Q: What surface does this 81-residue minibinder cover on its target, an IS200/IS605 family transposase from Bacteroidota?

Target: MPNTYTQIYLHFVFAVKYREAVIKPEWEDRLHRYITGIVQGNGHKLLAVNSASDHTHLLVGFDTRQTIADLMRLVKGDSAEFVNKEKLTIGKFQWQEGYGAFSHSRS

Starting binder: DSSEFQIKLLKEGGPEAIEAFEAFLKDAKENPKDYDKKDIKKAKKTLKKMKKAMKKGDLKKASKLNAKMLYLMMKSRKNRR

A model of the two together, with the target as the first chain:
Amino acid sequence: MPNTYTQIYLHFVFAVKYREAVIKPEWEDRLHRYITGIVQGNGHKLLAVNSASDHTHLLVGFDTRQTIADLMRLVKGDSAEFVNKEKLTIGKFQWQEGYGAFSHSRS
Amino acid sequence: DSSEFQIKLLKEGGPEAIEAFEAFLKDAKENPKDYDKKDIKKAKKTLKKMKKAMKKGDLKKASKLNAKMLYLMMKSRKNRR
């Protein structure tokens, strides 16, 4: 095998709709576990996850057999459904439309 | 925080996370105008501490530093258009 090896690492950032500060330490772990299940169930590797009160970021070892857009649709959609089903917020929980995706390799 | 879960992530992906963080710091060194200098200095120290904690098997400390590195990666970026 060559000594040089290219791995795709992506940093994703997505915010709560209206930038509401609703992600609480009391259930943050449950959110992170749920997101991790989605990411790894789709064949990627979750390397780090963290939240502030109004956004979440992921560091992912990314598998190119899925598009970035499809992964983010699943992550954001299914995790918002989880938060609402478990009633982790007082009102309806929504992610803001869109996401940031950044590579840490430069060509 | 949820130290048990964060420790599991670190056990499964810690070396790859360190590779990604090192690539980030290399990009910052090569493109300093894209990053806040103070935040990069803190990120360098944080990664050094994370590597030491992993060598010592202090996975609780290492997992906190892993999350801090992710935060610093975002915080250090200047707006890019």

A: It covers a face of the target's strands, including Tyr9, His11, Lys45 to Asn50, His57 and Leu59, with the helix bearing Asp29 to Thr36 on one side and the loop around His104 on the other. The binder uses its first, second and fourth helices and a C-terminal loop. All structures and effects described here come from computation, not from experiment.

Q: What do p.Asp1Gln and p.Glu16Trp do to the starting design?

A: Predicted affinity is much lower. Glu16, in the binder's second helix, forms a salt bridge with target Lys45 and lies against Tyr9 and Leu47. Tryptophan reaches Lys45 and Leu47 but gives up the charge pairing and Tyr9. That seems the likelier cause, since Gln1 only grazes the target.

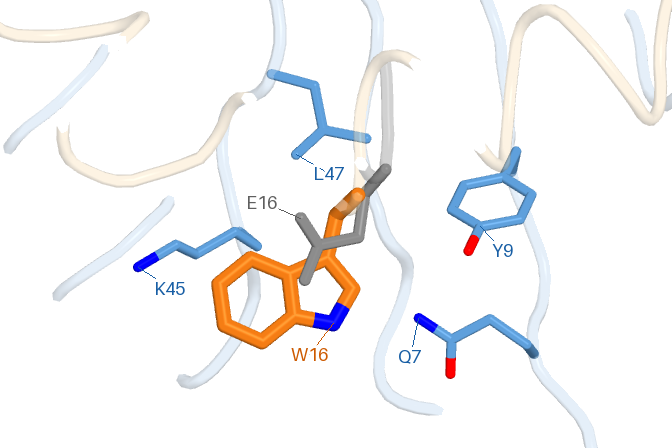
The p.Glu16Trp change near target Tyr9, Lys45 and Leu47, with the old side chain gray, the new one orange and target residues blue. Here and below, any dashes link polar atoms that lie close in one sampled model; the text goes by what most predictions agree on, which may be fewer bonds.

Q: How about p.Leu9Lys, p.Met73Phe and p.Arg77Ala?

A: The set is predicted to impair binding. In the first helix, Lys9 leaves target Leu46 for Thr36 and a hydrogen bond to Gln40. Phe73 keeps methionine's partners, while Ala77 loses arginine's hydrogen bonds to target His11 and His104 and its contact with Phe102. Either loss could matter.

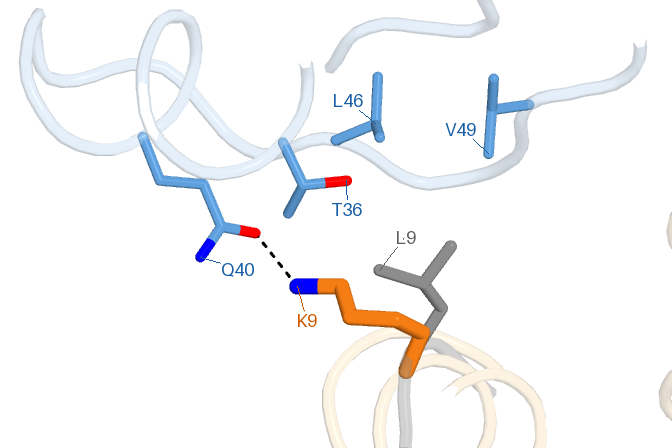
The p.Leu9Lys change with target Thr36, Gln40 and Leu46.

Q: And p.Glu12Gln, p.Glu19His and p.Leu70Val?

A: This variant is computed to be unfavorable. Leu70, in the fourth helix, sits among target His11, Ala48, Val49, His57 and Leu59, and the shorter valine misses His11 and Val49. His19 also drops the hydrogen bond to target Tyr9, whereas Gln12 retains the backbone bond to Lys45.

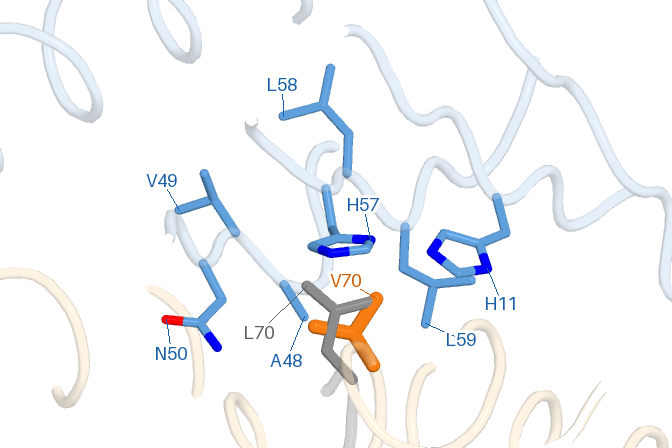
The p.Leu70Val change among target His11, Ala48, Val49, His57 and Leu59.

Q: What follows from p.Glu12Asp with p.Glu16Phe?

A: Predicted affinity is far lower. Like tryptophan, Phe16 rests against target Lys45 and Leu47 without the salt bridge or the Tyr9 contact, and Asp12 loses the backbone hydrogen bond to Lys45. Ring packing appears to be a poor substitute for polar bonds to this lysine.

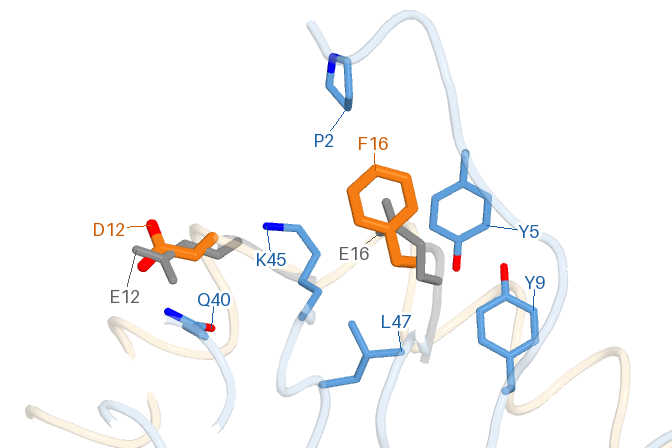
The p.Glu16Phe and p.Glu12Asp changes near target Tyr9, Lys45 and Leu47.

Q: What about p.Phe5Tyr and p.Arg80Lys?

A: They are predicted to impair binding. Tyr5 keeps phenylalanine's place against His32, Arg33 and Thr36 of the target helix and adds a hydrogen bond to Thr36. Neither residue at binder position 80 holds a steady contact, so the contacts leave this result unexplained.

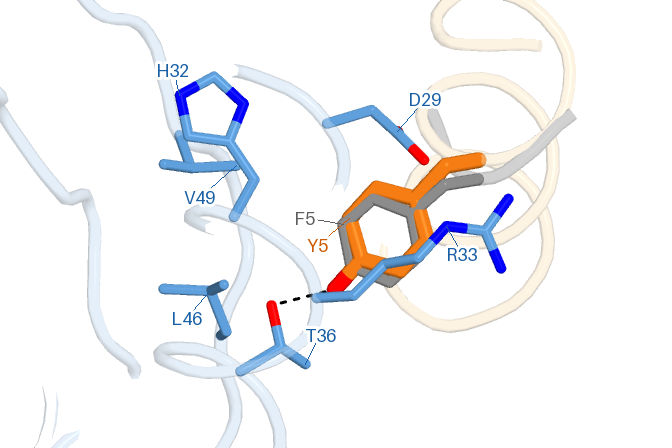
The p.Phe5Tyr change beside target His32, Arg33 and Thr36.

Q: How does p.Leu9Asp with p.Phe24Ala fare?

A: It is computed to be strongly unfavorable, and the binder cannot be placed reliably. Leu9 normally meets target Leu46, and Phe24 meets His104. Putting a charge beside a leucine and removing a large ring could each undermine the interface.

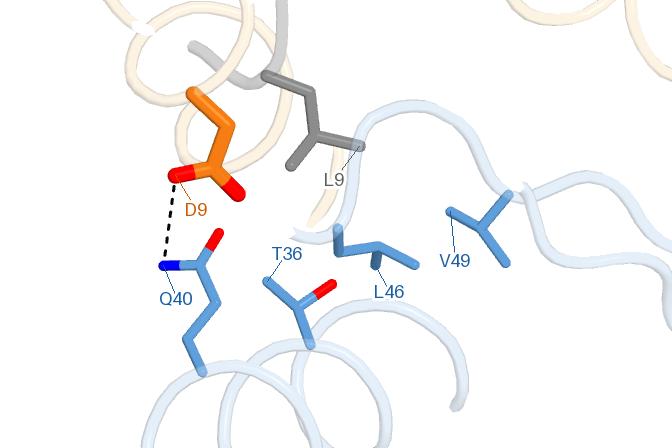
The p.Leu9Asp change near target Leu46 and Val49.

Q: And p.Glu16Ile with p.Leu70Phe?

A: Predicted affinity is much lower, with no trustworthy binding arrangement. Isoleucine cannot form the salt bridge to target Lys45, and a rigid ring may not fit leucine's space between Ala48 and His57. Their shares cannot be separated.

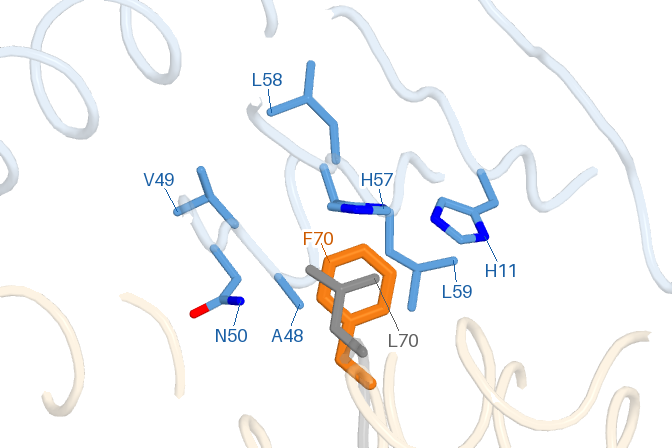
The p.Leu70Phe change among target His11, Ala48, His57 and Leu59.

Q: What do p.Glu4Ala and p.Glu19Asp do?

A: Predicted affinity is essentially unchanged, so the starting design remains the current lead. Glu4 only brushes target Arg33. Asp19 stays against target Tyr9 without glutamate's hydrogen bond, which suggests that this bond is dispensable.

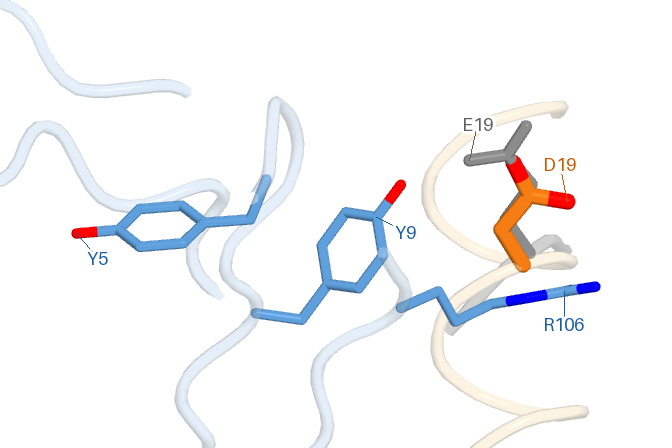
The p.Glu19Asp change near target Tyr9 and Arg106.

Q: What of p.Gln6Met, p.Leu9Val and p.Glu19Leu?

A: Together they are predicted to impair binding. Met6 touches target Val49 but cannot make glutamine's hydrogen bond to its backbone. Val9 only skims target Leu46, and Leu19 hardly reaches Tyr9. Binder Phe5 also loses target His32, so the first helix may sit less snugly.

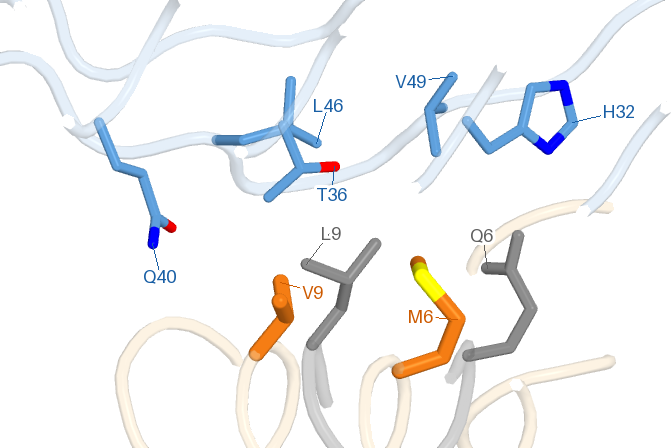
The p.Leu9Val and p.Gln6Met changes near target Thr36, Leu46 and Val49.

Q: How do p.Glu12Tyr and p.Leu70Ser turn out?

A: The pair is computed to be very unfavorable, and the binder's position becomes uncertain. Small, polar serine would probably leave leucine's site on the target strands underfilled. Tyr12 might also disturb the backbone bond to target Lys45.

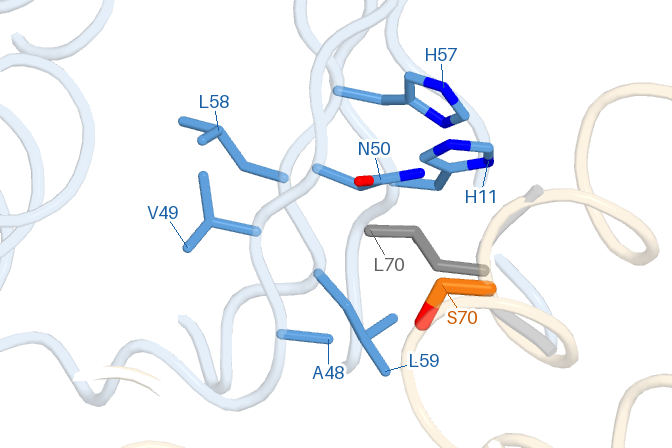
The p.Leu70Ser change, overlaid on the earlier design's pose, with target Ala48, Val49, His57 and Leu59.

Q: And p.Glu4His with p.Leu70Ile?

A: Predicted affinity is lower. His4 has no steady partner, and Ile70 keeps target His11, Ala48 and His57 but loses Val49 and Leu59. Because position 4 seemed to tolerate alanine, the likelier cause is isoleucine's shape: it matches leucine in size but branches nearer the backbone.

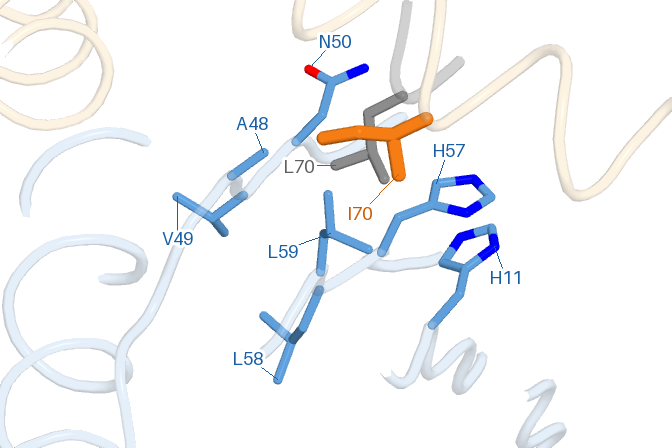
The p.Leu70Ile change among target His11, Ala48, Val49, His57 and Leu59.

Q: What happens with p.Leu9Trp, p.Glu16Gln and p.Tyr71Lys?

A: They are predicted to impair binding severely, leaving no dependable model of the complex. Gln16 has glutamate's shape without the charge that pairs with target Lys45, and Trp9 may crowd Leu46. Tyr71 has only glancing contact with target Asn50 and His57. No single change can be blamed.

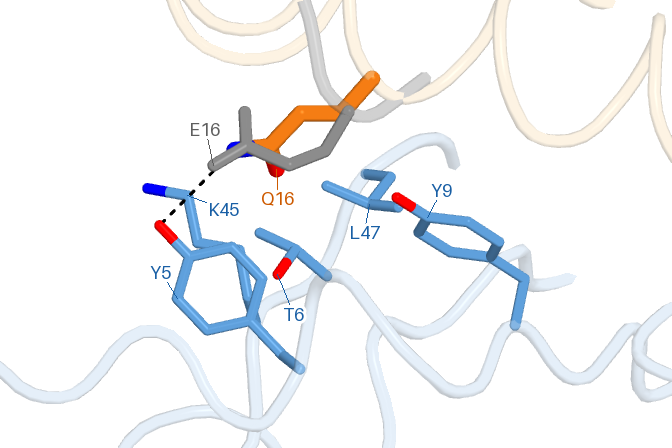
The p.Glu16Gln change near target Tyr9, Lys45 and Leu47.

Q: What about p.Ala17Thr and p.Arg80Tyr?

A: Predicted affinity is higher, and this variant becomes the current lead. Where Ala17 only grazes the target, threonine hydrogen-bonds to the backbone of Leu47. In the binder's terminal loop, Tyr80 lies against target Phe102, whereas arginine has no steady partner. Both plausibly contribute.

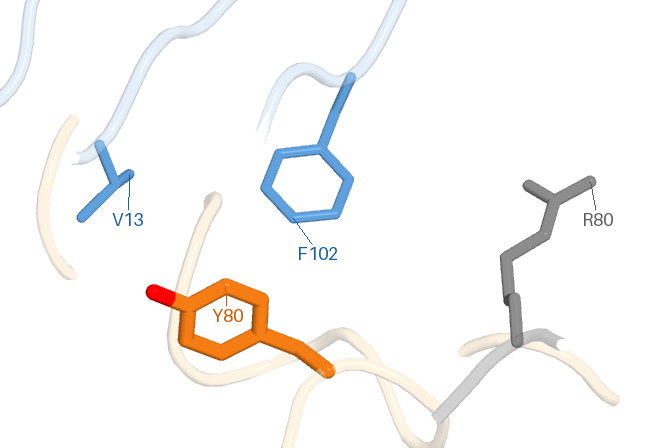
The p.Arg80Tyr change with target Val13 and Phe102, the old binder overlaid on the new pose.

Q: On that design, what do p.Glu16His, p.Leu70Arg and p.Met74Leu do?

A: They are computed to be highly unfavorable, with no credible placement of the binder. His16 removes the acid facing target Lys45, and Arg70 brings a long, charged chain to the site by Ala48 and Val49. Leu74 alters the side chain touching target Val13, with unknown effect.

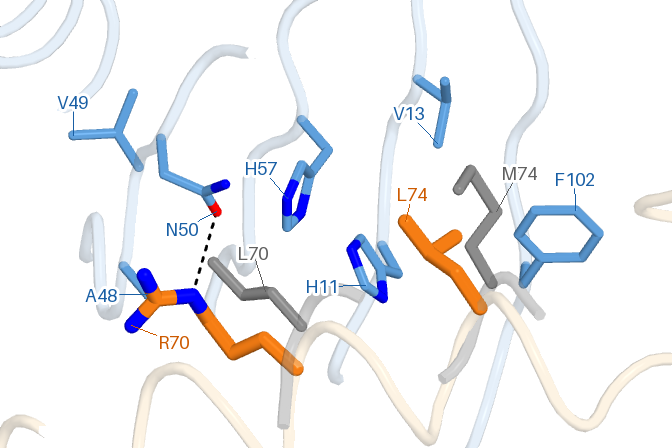
The p.Leu70Arg and p.Met74Leu changes near target Val13, Ala48, Val49 and His57.

Q: And p.Phe21Trp with p.Phe24Leu?

A: This pair is predicted to improve binding and joins the current lead. Trp21 keeps the contact with target Leu59, while Leu24 reaches Ser103 as well as His104. Binder Glu16 gains a hydrogen bond to target Tyr9, and binder Asp27 one to the Ser105 backbone, suggesting that the second helix settles better.

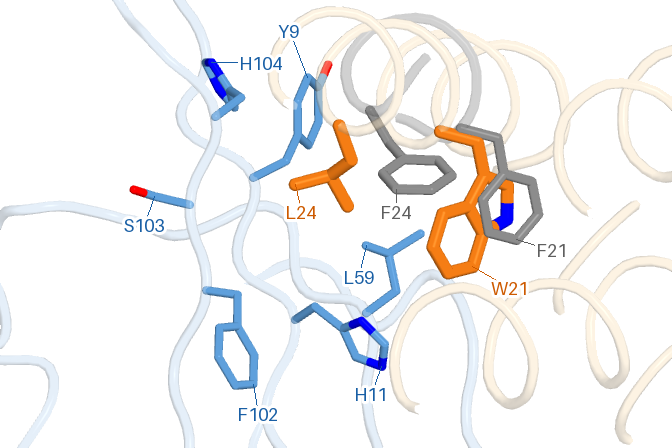
The p.Phe24Leu and p.Phe21Trp changes near target Leu59, Ser103 and His104.

Q: How do p.Leu70Tyr and p.Met74Ile fare?

A: Predicted affinity is far lower, and the binding arrangement is unresolved. In the current lead, Leu70 is surrounded by target His11, Ala48 to Asn50, His57 and Leu58, probably leaving little room for tyrosine. Isoleucine may also lack methionine's reach toward target Val13 and His55.

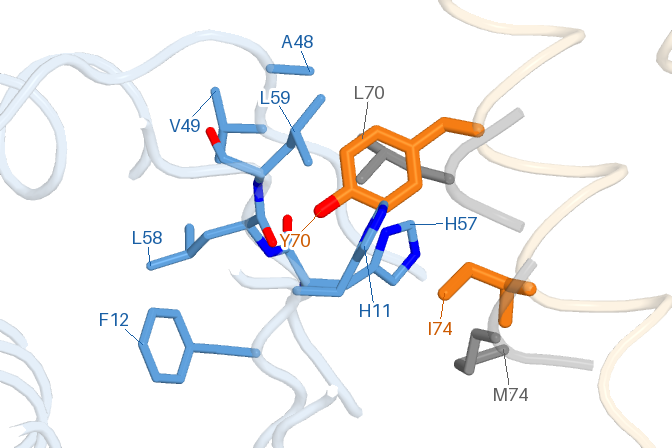
The p.Leu70Tyr and p.Met74Ile changes near target His11, Ala48, Val49 and His57.

Q: What comes of p.Gln6Arg, p.Leu9Val and p.Arg77Tyr?

A: The combination is computed to be favorable and is carried into the current lead. Arg6 trades the bond to target Val49's backbone for a salt bridge with Glu28 and a hydrogen bond to Asn50, while lying along Val49. Val9 touches target Leu46 and Leu47, and Tyr77 preserves arginine's links to His11 and Phe102. Binder Thr17 loses its hydrogen bond. Arg6 is an attractive explanation, since Val9 also occurs in an unfavorable variant, but its effect is not isolated.

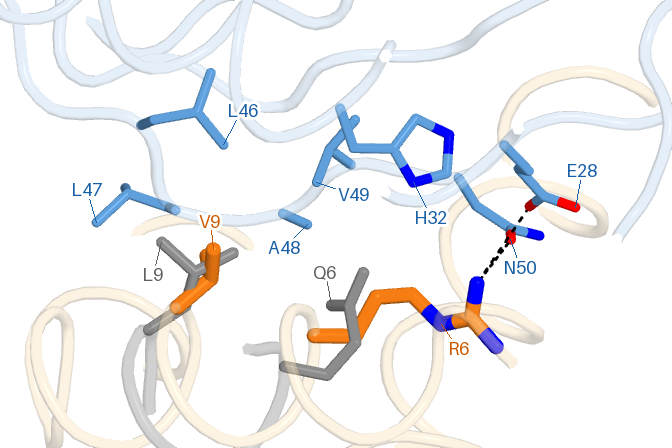
The p.Gln6Arg and p.Leu9Val changes near target Glu28, Leu46, Leu47, Val49 and Asn50.

Q: What about p.Gly13Leu and p.Thr17Ala?

A: They are predicted to impair binding greatly. Leu13 adds contact with target Lys45 and Leu47, where glycine scarcely reaches, but Ala17 loosens the contact with Leu47. Binder Arg6 also loses target Glu28, Val49 and Asn50 and bonds to His32 instead. The added bulk may shift the first helix.

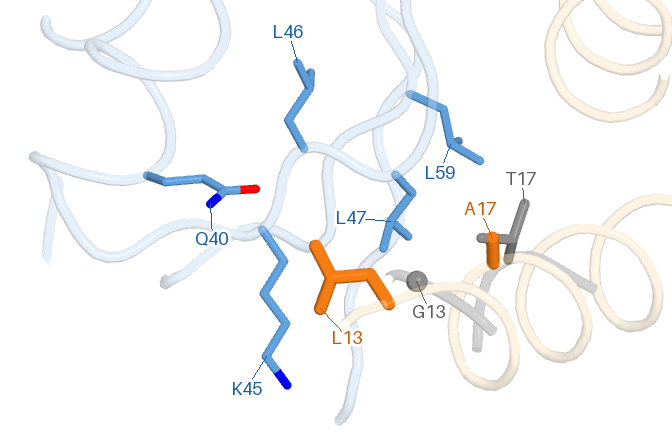
The p.Gly13Leu and p.Thr17Ala changes near target Lys45 and Leu47.

Q: And p.Ser2Gly with p.Lys26Glu?

A: Predicted affinity is much lower. Ser2 hydrogen-bonds to target Glu28 and lies against Asp29, whereas glycine retains only a faint touch on Asp29 and may loosen the start of the helix. Binder position 26 has no steady contact either way, though its charge reversal could act indirectly.

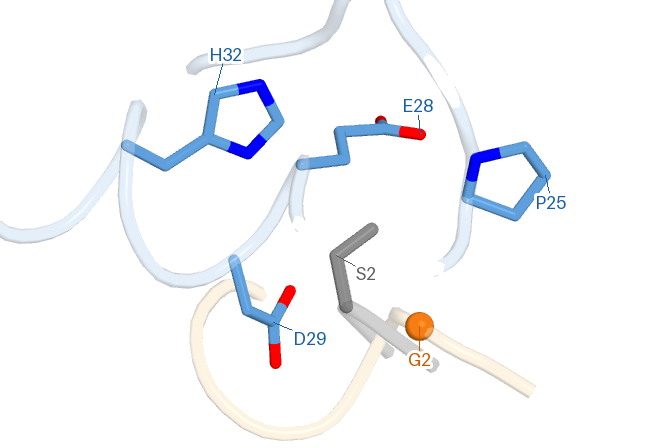
The p.Ser2Gly change near target Glu28 and Asp29.

Q: Which design is best overall?

A: The current lead, which carries p.Gln6Arg, p.Leu9Val, p.Ala17Thr, p.Phe21Trp, p.Phe24Leu, p.Arg77Tyr and p.Arg80Tyr. Its predicted affinity is far higher than the starting design's, and its interface is modelled with confidence.

Final binder: DSSEFRIKVLKEGGPETIEAWEALLKDAKENPKDYDKKDIKKAKKTLKKMKKAMKKGDLKKASKLNAKMLYLMMKSYKNYR

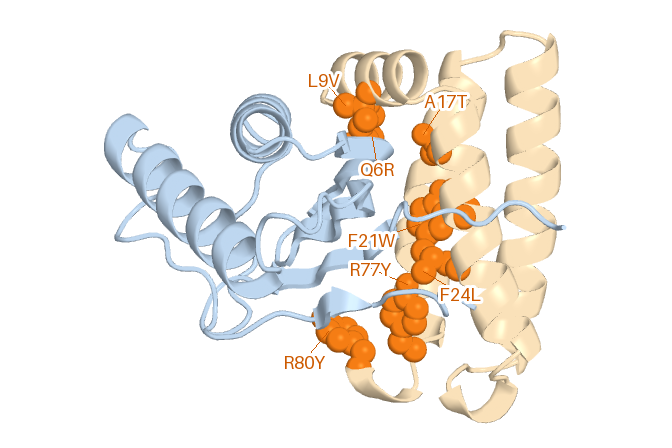
The whole final complex, with the target pale blue, the binder pale orange and side chains that differ from the start as orange spheres.

Q: What does this target want from a binder?

A: The predictions favor leucine at binder position 70, fitted against the strands around target Ala48 and His57, and glutamate at 16, paired with target Lys45. Every variant replacing either is computed to be unfavorable, though always with other changes present.

In the first helix, they favor Ser2 and Arg6 as polar partners for target Glu28, Phe5 against the target helix, and a modest hydrophobic residue at 9 beside target Leu46. In the second, they favor Thr17 against target Leu47, Trp21 against Leu59, and Leu24 and Asp27 along the His104 loop. Binder Met74, Tyr77 and Tyr80 cover the patch formed by target His11, Val13 and Phe102.

They argue against losing the charge at binder position 16, altering the size or branching at 70, placing a charge or a large ring at 9, adding bulk at 13, and stripping the side chain from 2 or 77. Because the changes come in groups, these are inferences, best supported where a pattern recurs.